# Edits to a nanobody against a Vibrio TetR/AcrR family protein

The target is a TetR/AcrR family transcriptional regulator C-terminal domain-containing protein from Vibrio.

Target sequence: MALIYNPSISVEQQLADYLLQKLDFLYHDFGMPLAKMVIGEFIRAPELSEKYLHQLQNHDDKLEQWFADAIEDRKLKMQDPAQMSSMLMCLLNGNFMWPQLVANQEIPSRERRKQIIADIVQLFLDGYRCH

Starting nanobody, numbered sequentially: QVQLVESGGGLVQPGRSLRLSCAASGYTDSIKWYAWYRQAPGKQRELVASIYKKKSANYADSVKGRFTISRDNGKNTVYLQMNSLKPEDTAVYYCNVNSGGYWGQGTQVTVSS

Folding the sequences together gives this model.
Amino acid sequence: MALIYNPSISVEQQLADYLLQKLDFLYHDFGMPLAKMVIGEFIRAPELSEKYLHQLQNHDDKLEQWFADAIEDRKLKMQDPAQMSSMLMCLLNGNFMWPQLVANQEIPSRERRKQIIADIVQLFLDGYRCH
Amino acid sequence: QVQLVESGGGLVQPGRSLRLSCAASGYTDSIKWYAWYRQAPGKQRELVASIYKKKSANYADSVKGRFTISRDNGKNTVYLQMNSLKPEDTAVYYCNVNSGGYWGQGTQVTVSS
Repeated sequence: MALIYNPSISVEQQLADYLLQKLDFLYHDFGMPLAKMVIGEFIRAPELSEKYLHQLQNHDDKLEQWFADAIEDRKLKMQDPAQMSSMLMCLLNGNFMWPQLVANQEIPSRERRKQIIADIVQLFLDGYRCH
Repeated sequence: QVQLVESGGGLVQPGRSLRLSCAASGYTDSIKWYAWYRQAPGKQRELVASIYKKKSANYADSVKGRFTISRDNGKNTVYLQMNSLKPEDTAVYYCNVNSGGYWGQGTQVTVSS
């Protein structure tokens, strides 16, 4: 997944596109059965989860860099980019990962994903956009 | 986790300068974000300057052009150079890293004739 800040495109569109790409990877490239297995191992063996989570967490550097660039461009409020990434990922995972993992919900349709992601991005930017 | 110790505050006349320091200790290997906040009596704490990794520093409008945040690349120390100080800069100054939940005691800056 590529995420490079583009000042010519709205922050709404860039975040929405990135989140859709993350969901496409989770649902269609990685898959929920494998995600359940991996997370189950992390829960049963926390020392193993630290090792594997460290490798997975390194993918979030692109989002942090994107936030740092958006702040420098004065599109977003001055704030810790890592905290912004954590807040956005919490919104995404609460809607699209945890219900499927622990409540056996089906993955939503592509149209439903777009609608919910638009709502997530709007909520997030209402808190972090510069005026 | 991380301990923060601010220093360099004092009483100065308007127009003078001060340089604040913040030493971070403890688990410091992954500090990516440094910030200076200030709080005047009866007011909310406000973010005045920040720096993320090697990106350009960011400043509140009220201090832009007068304050400079910097860090020592070889140490876990961040600085705030405060020039052309005004009475409205009077506050306790705090540093913070990676938006941690812990705050030091701060360092008092008083700008008065």

All structures and changes in binding described here are computational predictions, and none is confirmed by measurement.

Variant 1. The binder edits are N58W and N98H. N58, in CDR2, rests against target M78, and N98, in CDR3, grazes target D80. If both are engineered into the starting binder, the target is predicted to find it a far looser partner. No reliable binding pose emerges. Tryptophan may be too bulky beside M78, although its effect cannot be separated from that of N98H.

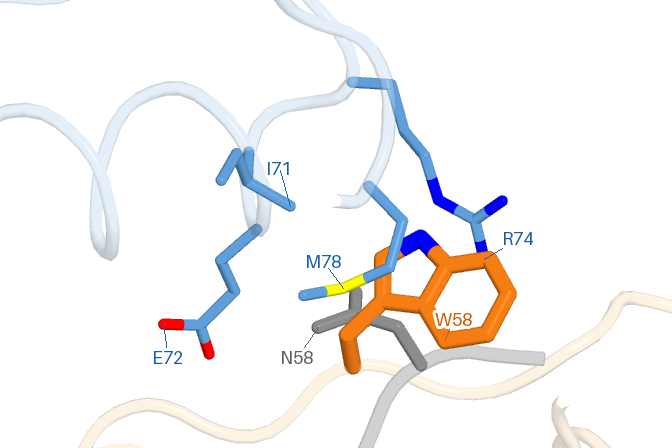
N58W near target I71, E72, R74 and M78, with the old side chain gray, the new one orange and target residues blue. Throughout, dashed lines are the polar contacts of just the one model drawn; some don't hold up in repeat predictions, and the text doesn't count them.

Variant 2. Y52T, S56G and N58K all lie in CDR2. Binder Y52 hydrogen-bonds to target E64 and lies against A68 and P81, S56 hydrogen-bonds to target E72, and N58 meets target M78. Were the binder to take on these edits, the expected result would be a large loss of binding. The complex cannot be modelled with confidence. Removing an aromatic ring and the serine hydroxyl together plausibly weakens the hold on the target helix.

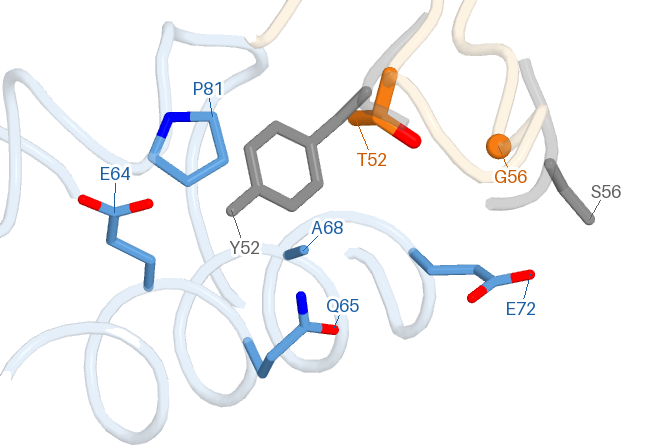
Y52T and S56G laid onto the parent pose, with target E64, Q65, A68, E72 and P81.

Variant 3. Y52F, S56G and S99N replace three hydroxyl-bearing binder residues, which hydrogen-bond to target E64, E72 and D80, respectively. When they are introduced into the parent sequence, predicted binding is weakened. The binder's placement becomes uncertain. Disturbing several polar contacts at once may be responsible, but no single edit can be blamed.

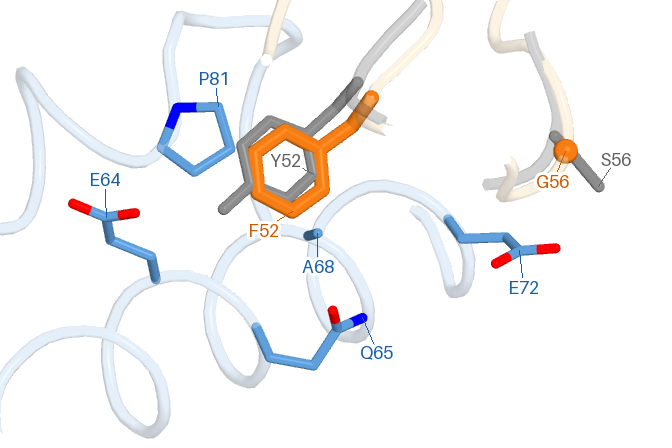
Y52F and S56G with target E64, Q65, A68, E72 and P81.

Variant 4. Y52G replaces the tyrosine that meets target E64, A68 and P81, and K53R alters a neighbour with no lasting contact. With this pair engineered in, the target is expected to find the binder a much looser partner. No dependable pose is found, probably because glycine offers nothing in place of the ring and makes the loop more flexible, though K53R may contribute.

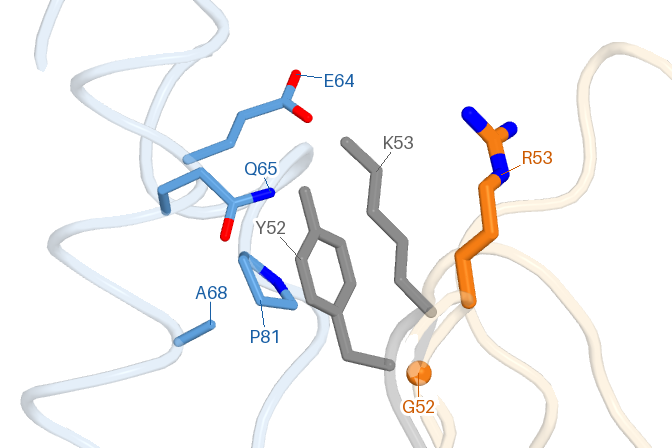
Y52G and K53R laid onto the parent pose, with target E64, Q65, A68 and P81.

Variant 5. K55N replaces a CDR2 lysine that lies against target A68 and forms a salt bridge with D69. Were the binder to adopt it, the computed result would be essentially no change in binding. N55 makes no persistent contact, suggesting that the salt bridge adds little, as is common for ion pairs exposed to water. The parent sequence keeps K55.

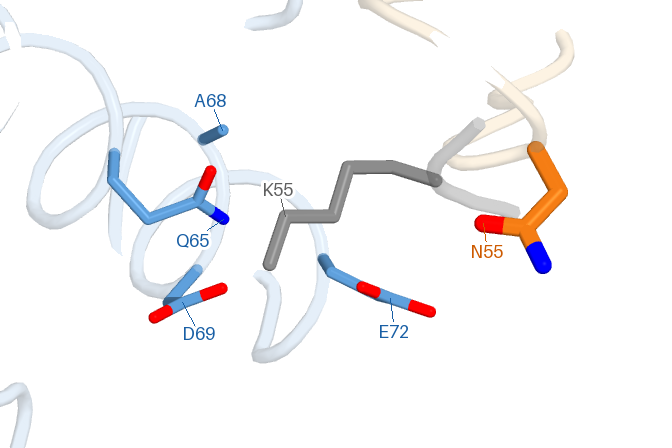
K55N with target Q65, A68, D69 and E72.

Variant 6. S56N replaces the CDR2 serine that hydrogen-bonds to target E72. When it is introduced into the parent sequence, predicted binding is improved. N56 keeps the bond to E72, adds others to target Q65 and D69, and rests on A68, while binder S50 loses contact with target M78. The longer amide, both a donor and an acceptor, appears well suited to bridging successive turns of this polar helix. S56N is carried forward.

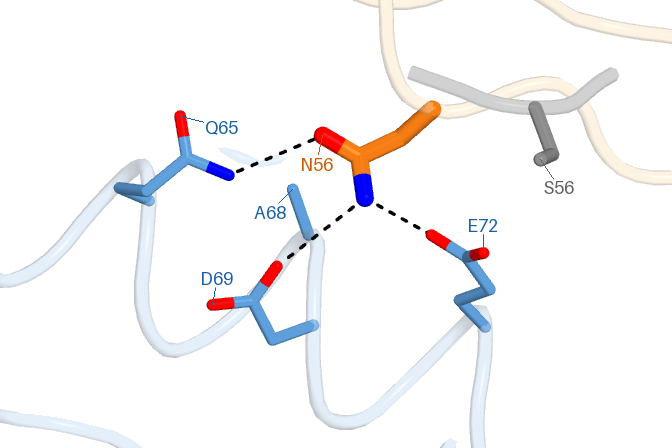
S56N with target Q65, A68, D69 and E72.

Variant 7. Y52R replaces a tyrosine that now lies against target E64, Q65, A68 and P81 and still hydrogen-bonds to E64. If arginine is engineered in here, the target is predicted to hold the binder far more loosely. No convincing pose remains. Although its charge complements the acidic helix, a flexible arginine apparently cannot reproduce the fit of the ring.

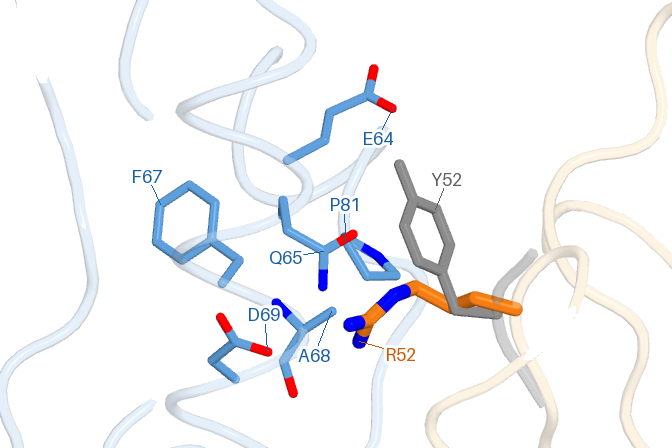
Y52R laid onto the parent pose, with target E64, Q65, F67, A68, D69 and P81.

Variant 8. The edits are N56P, Y59I and N98L. Binder N56 bonds to target Q65, D69 and E72, Y59 brushes target R74 and M78, and N98 grazes target D80. Were the binder to take on all three, a large loss of binding would be expected. The pose is unresolved. Proline lacks the side-chain amide and constrains the backbone, making it a plausible contributor.

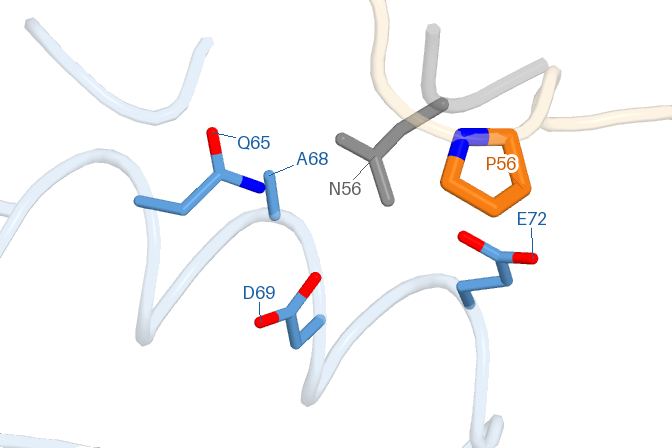
N56P laid onto the parent pose, with target Q65, A68, D69 and E72.

Variant 9. Y52F removes the hydroxyl bonded to target E64, and Y59H alters a residue at the fringe of target R74 and M78. When both enter the parent sequence, modelled binding is left essentially unchanged. F52 loses the hydrogen bond but retains the ring's packing, H59 stays peripheral, and binder K64 comes to rest against target R74. The ring thus seems to matter more than the hydroxyl at position 52. Neither edit is kept.

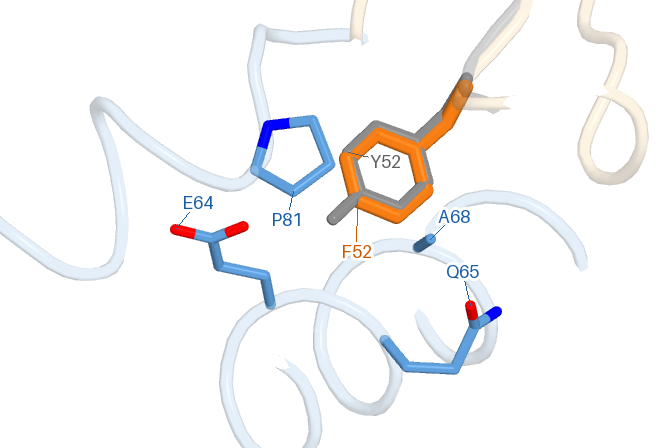
Y52F with target E64, Q65, A68 and P81.

Variant 10. K54E changes a CDR2 residue without a stable contact, and N58A shortens the side chain against target M78. If these are engineered into the binder, the target is predicted to find it a tighter partner. A58 still meets M78, and E54 remains unengaged, so the contacts alone do not explain the gain. A methyl group may suit methionine better than an amide does, but the edits are not tested separately. Both are carried forward.

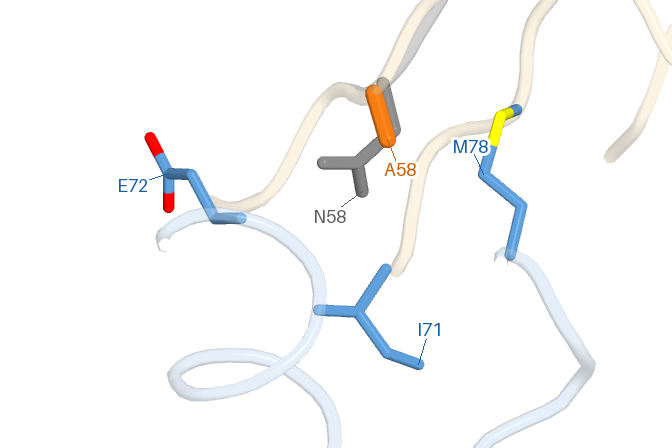
N58A with target I71, E72 and M78.

Variant 11. The edits are K53R, Y59T and S99G. In the current parent sequence, K53 skims target Q65, the Y59 backbone hydrogen-bonds to target R74, and S99 bonds to target D80 through both backbone and side chain. Were the binder to take these on, binding would be expected to stay about the same. R53 has no lasting contact, G99 only grazes D80, and binder Y52 loses its packing against target E64. T59 retains the backbone bond, which may explain the tolerance at that position. The edits are not retained.

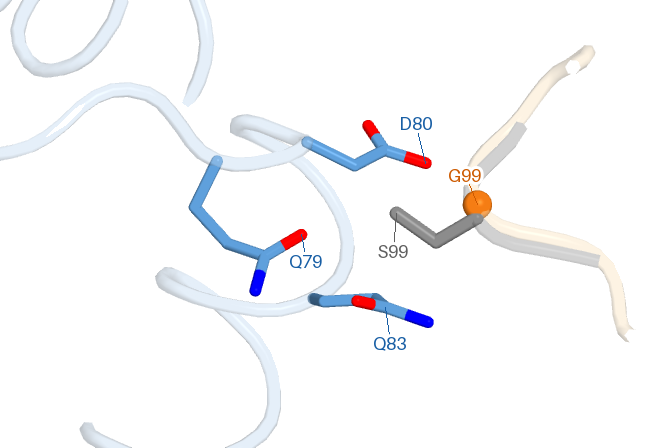
S99G with target Q79, D80 and Q83.

Variant 12. D29F alters a CDR1 residue that does not engage the target, and N98D alters one lightly touching target D80. When they are introduced, predicted binding is about the same. F29 remains unengaged, while D98 places a negative charge near D80, apparently too peripherally to cost much. The parent sequence stands.

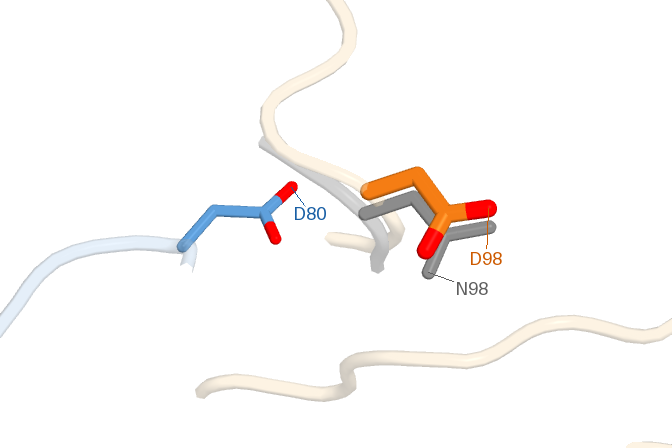
N98D with target D80.

Variant 13. N56T, A58L and S99R change the binder residues facing the target's Q65–E72 stretch, M78 and D80, respectively. With all three engineered in, the target is expected to find the binder a far looser partner. No reliable pose is obtained. Threonine may lack the reach of asparagine, and leucine or arginine may crowd the interface, but their shares are unknown.

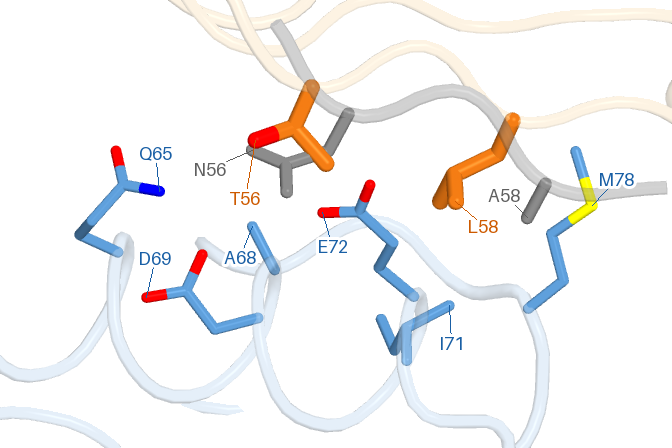
N56T and A58L with target Q65, A68, D69, I71, E72 and M78.

Variant 14. N56P, now alone, replaces the asparagine bonded to target Q65, D69 and E72. Were the binder to take it on, the predicted result would be a loss of binding. P56 merely rests against E72. Binder Y52 loses its packing against target E64 and Q65, and Y59 its backbone bond to target R74. New contacts from binder K55 to target A68 and E72, and from S99 to target Q83, evidently do not compensate. The amide's hydrogen bonds probably help seat the whole loop.

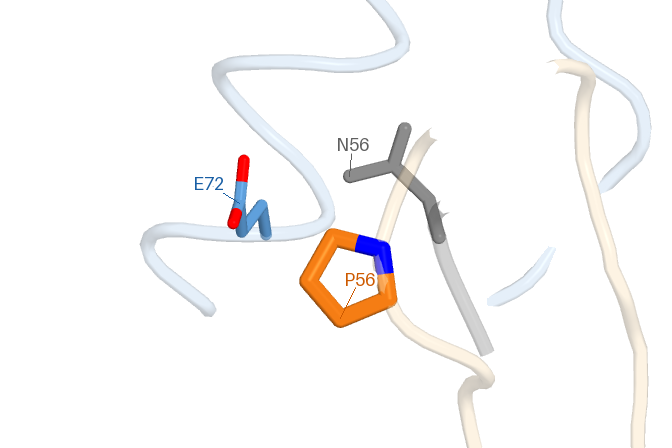
N56P with target E72, the parent binder laid onto the variant's pose.

Variant 15. The edits are Y34M, A57T and G101D. Binder Y34 in CDR1 and G101 in CDR3 have no persistent contacts, while A57 in CDR2 just reaches target E72. When the three are introduced into the parent sequence, predicted binding is improved. T57 forms a backbone hydrogen bond to E72, and binder S99 gains contact with target Q83, while M34 and D101 remain unengaged. A small adjustment of the loops may be responsible, though no edit can be credited alone. All three are kept.

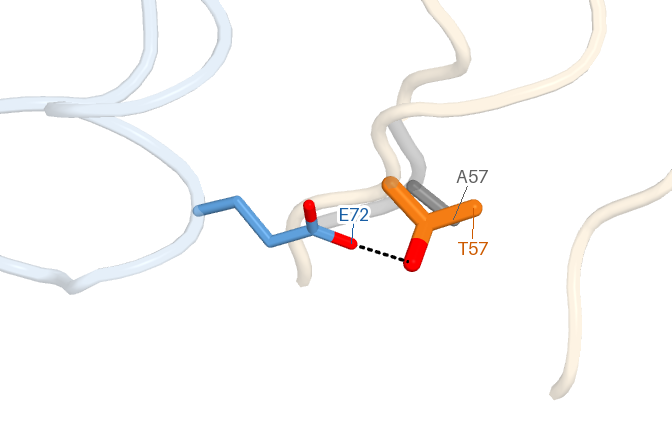
A57T with target E72.

The best design is variant 15, which carries Y34M, K54E, S56N, A57T, N58A and G101D and is predicted to bind far better than the starting nanobody.

Final sequence: QVQLVESGGGLVQPGRSLRLSCAASGYTDSIKWMAWYRQAPGKQRELVASIYKEKNTAYADSVKGRFTISRDNGKNTVYLQMNSLKPEDTAVYYCNVNSGDYWGQGTQVTVSS

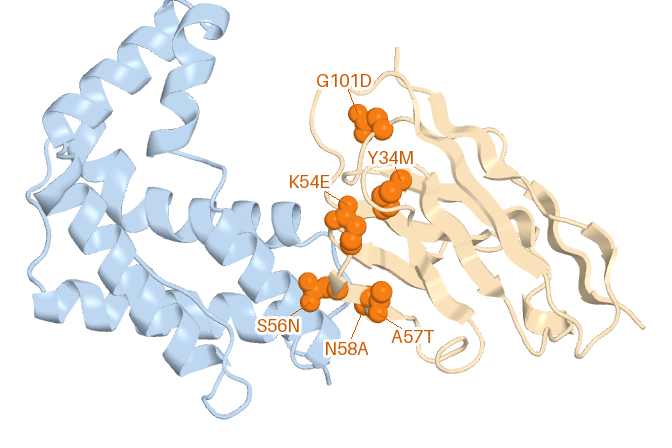
The final complex, with the target pale blue, the binder pale orange and side chains that differ from the start as orange spheres.

The predictions favor a binder whose CDR2 fits closely against the acidic target helix running from E64 to E72. Binder position 52 calls for an aromatic ring, tyrosine or phenylalanine, against target A68 and P81. Position 56 is best served by asparagine, which bonds to target Q65, D69 and E72 and provides the only gain traced to a single edit. A small residue appears preferable at position 58, beside target M78, while positions 57 and 59 supply backbone bonds to target E72 and R74.

Around this core, binder K32 and D61 form salt bridges with target E64 and R74, W33 covers target Q79 to P81, and L47 meets target M78, although no variant tests these residues. Binder S99 contacts target D80 and Q83 but appears to tolerate glycine. The predictions disfavor losing the ring at 52 or placing proline at 56 and, on evidence from combined edits only, large side chains at 58. Positive charge alone does not appear to be rewarded, despite the acidic surface.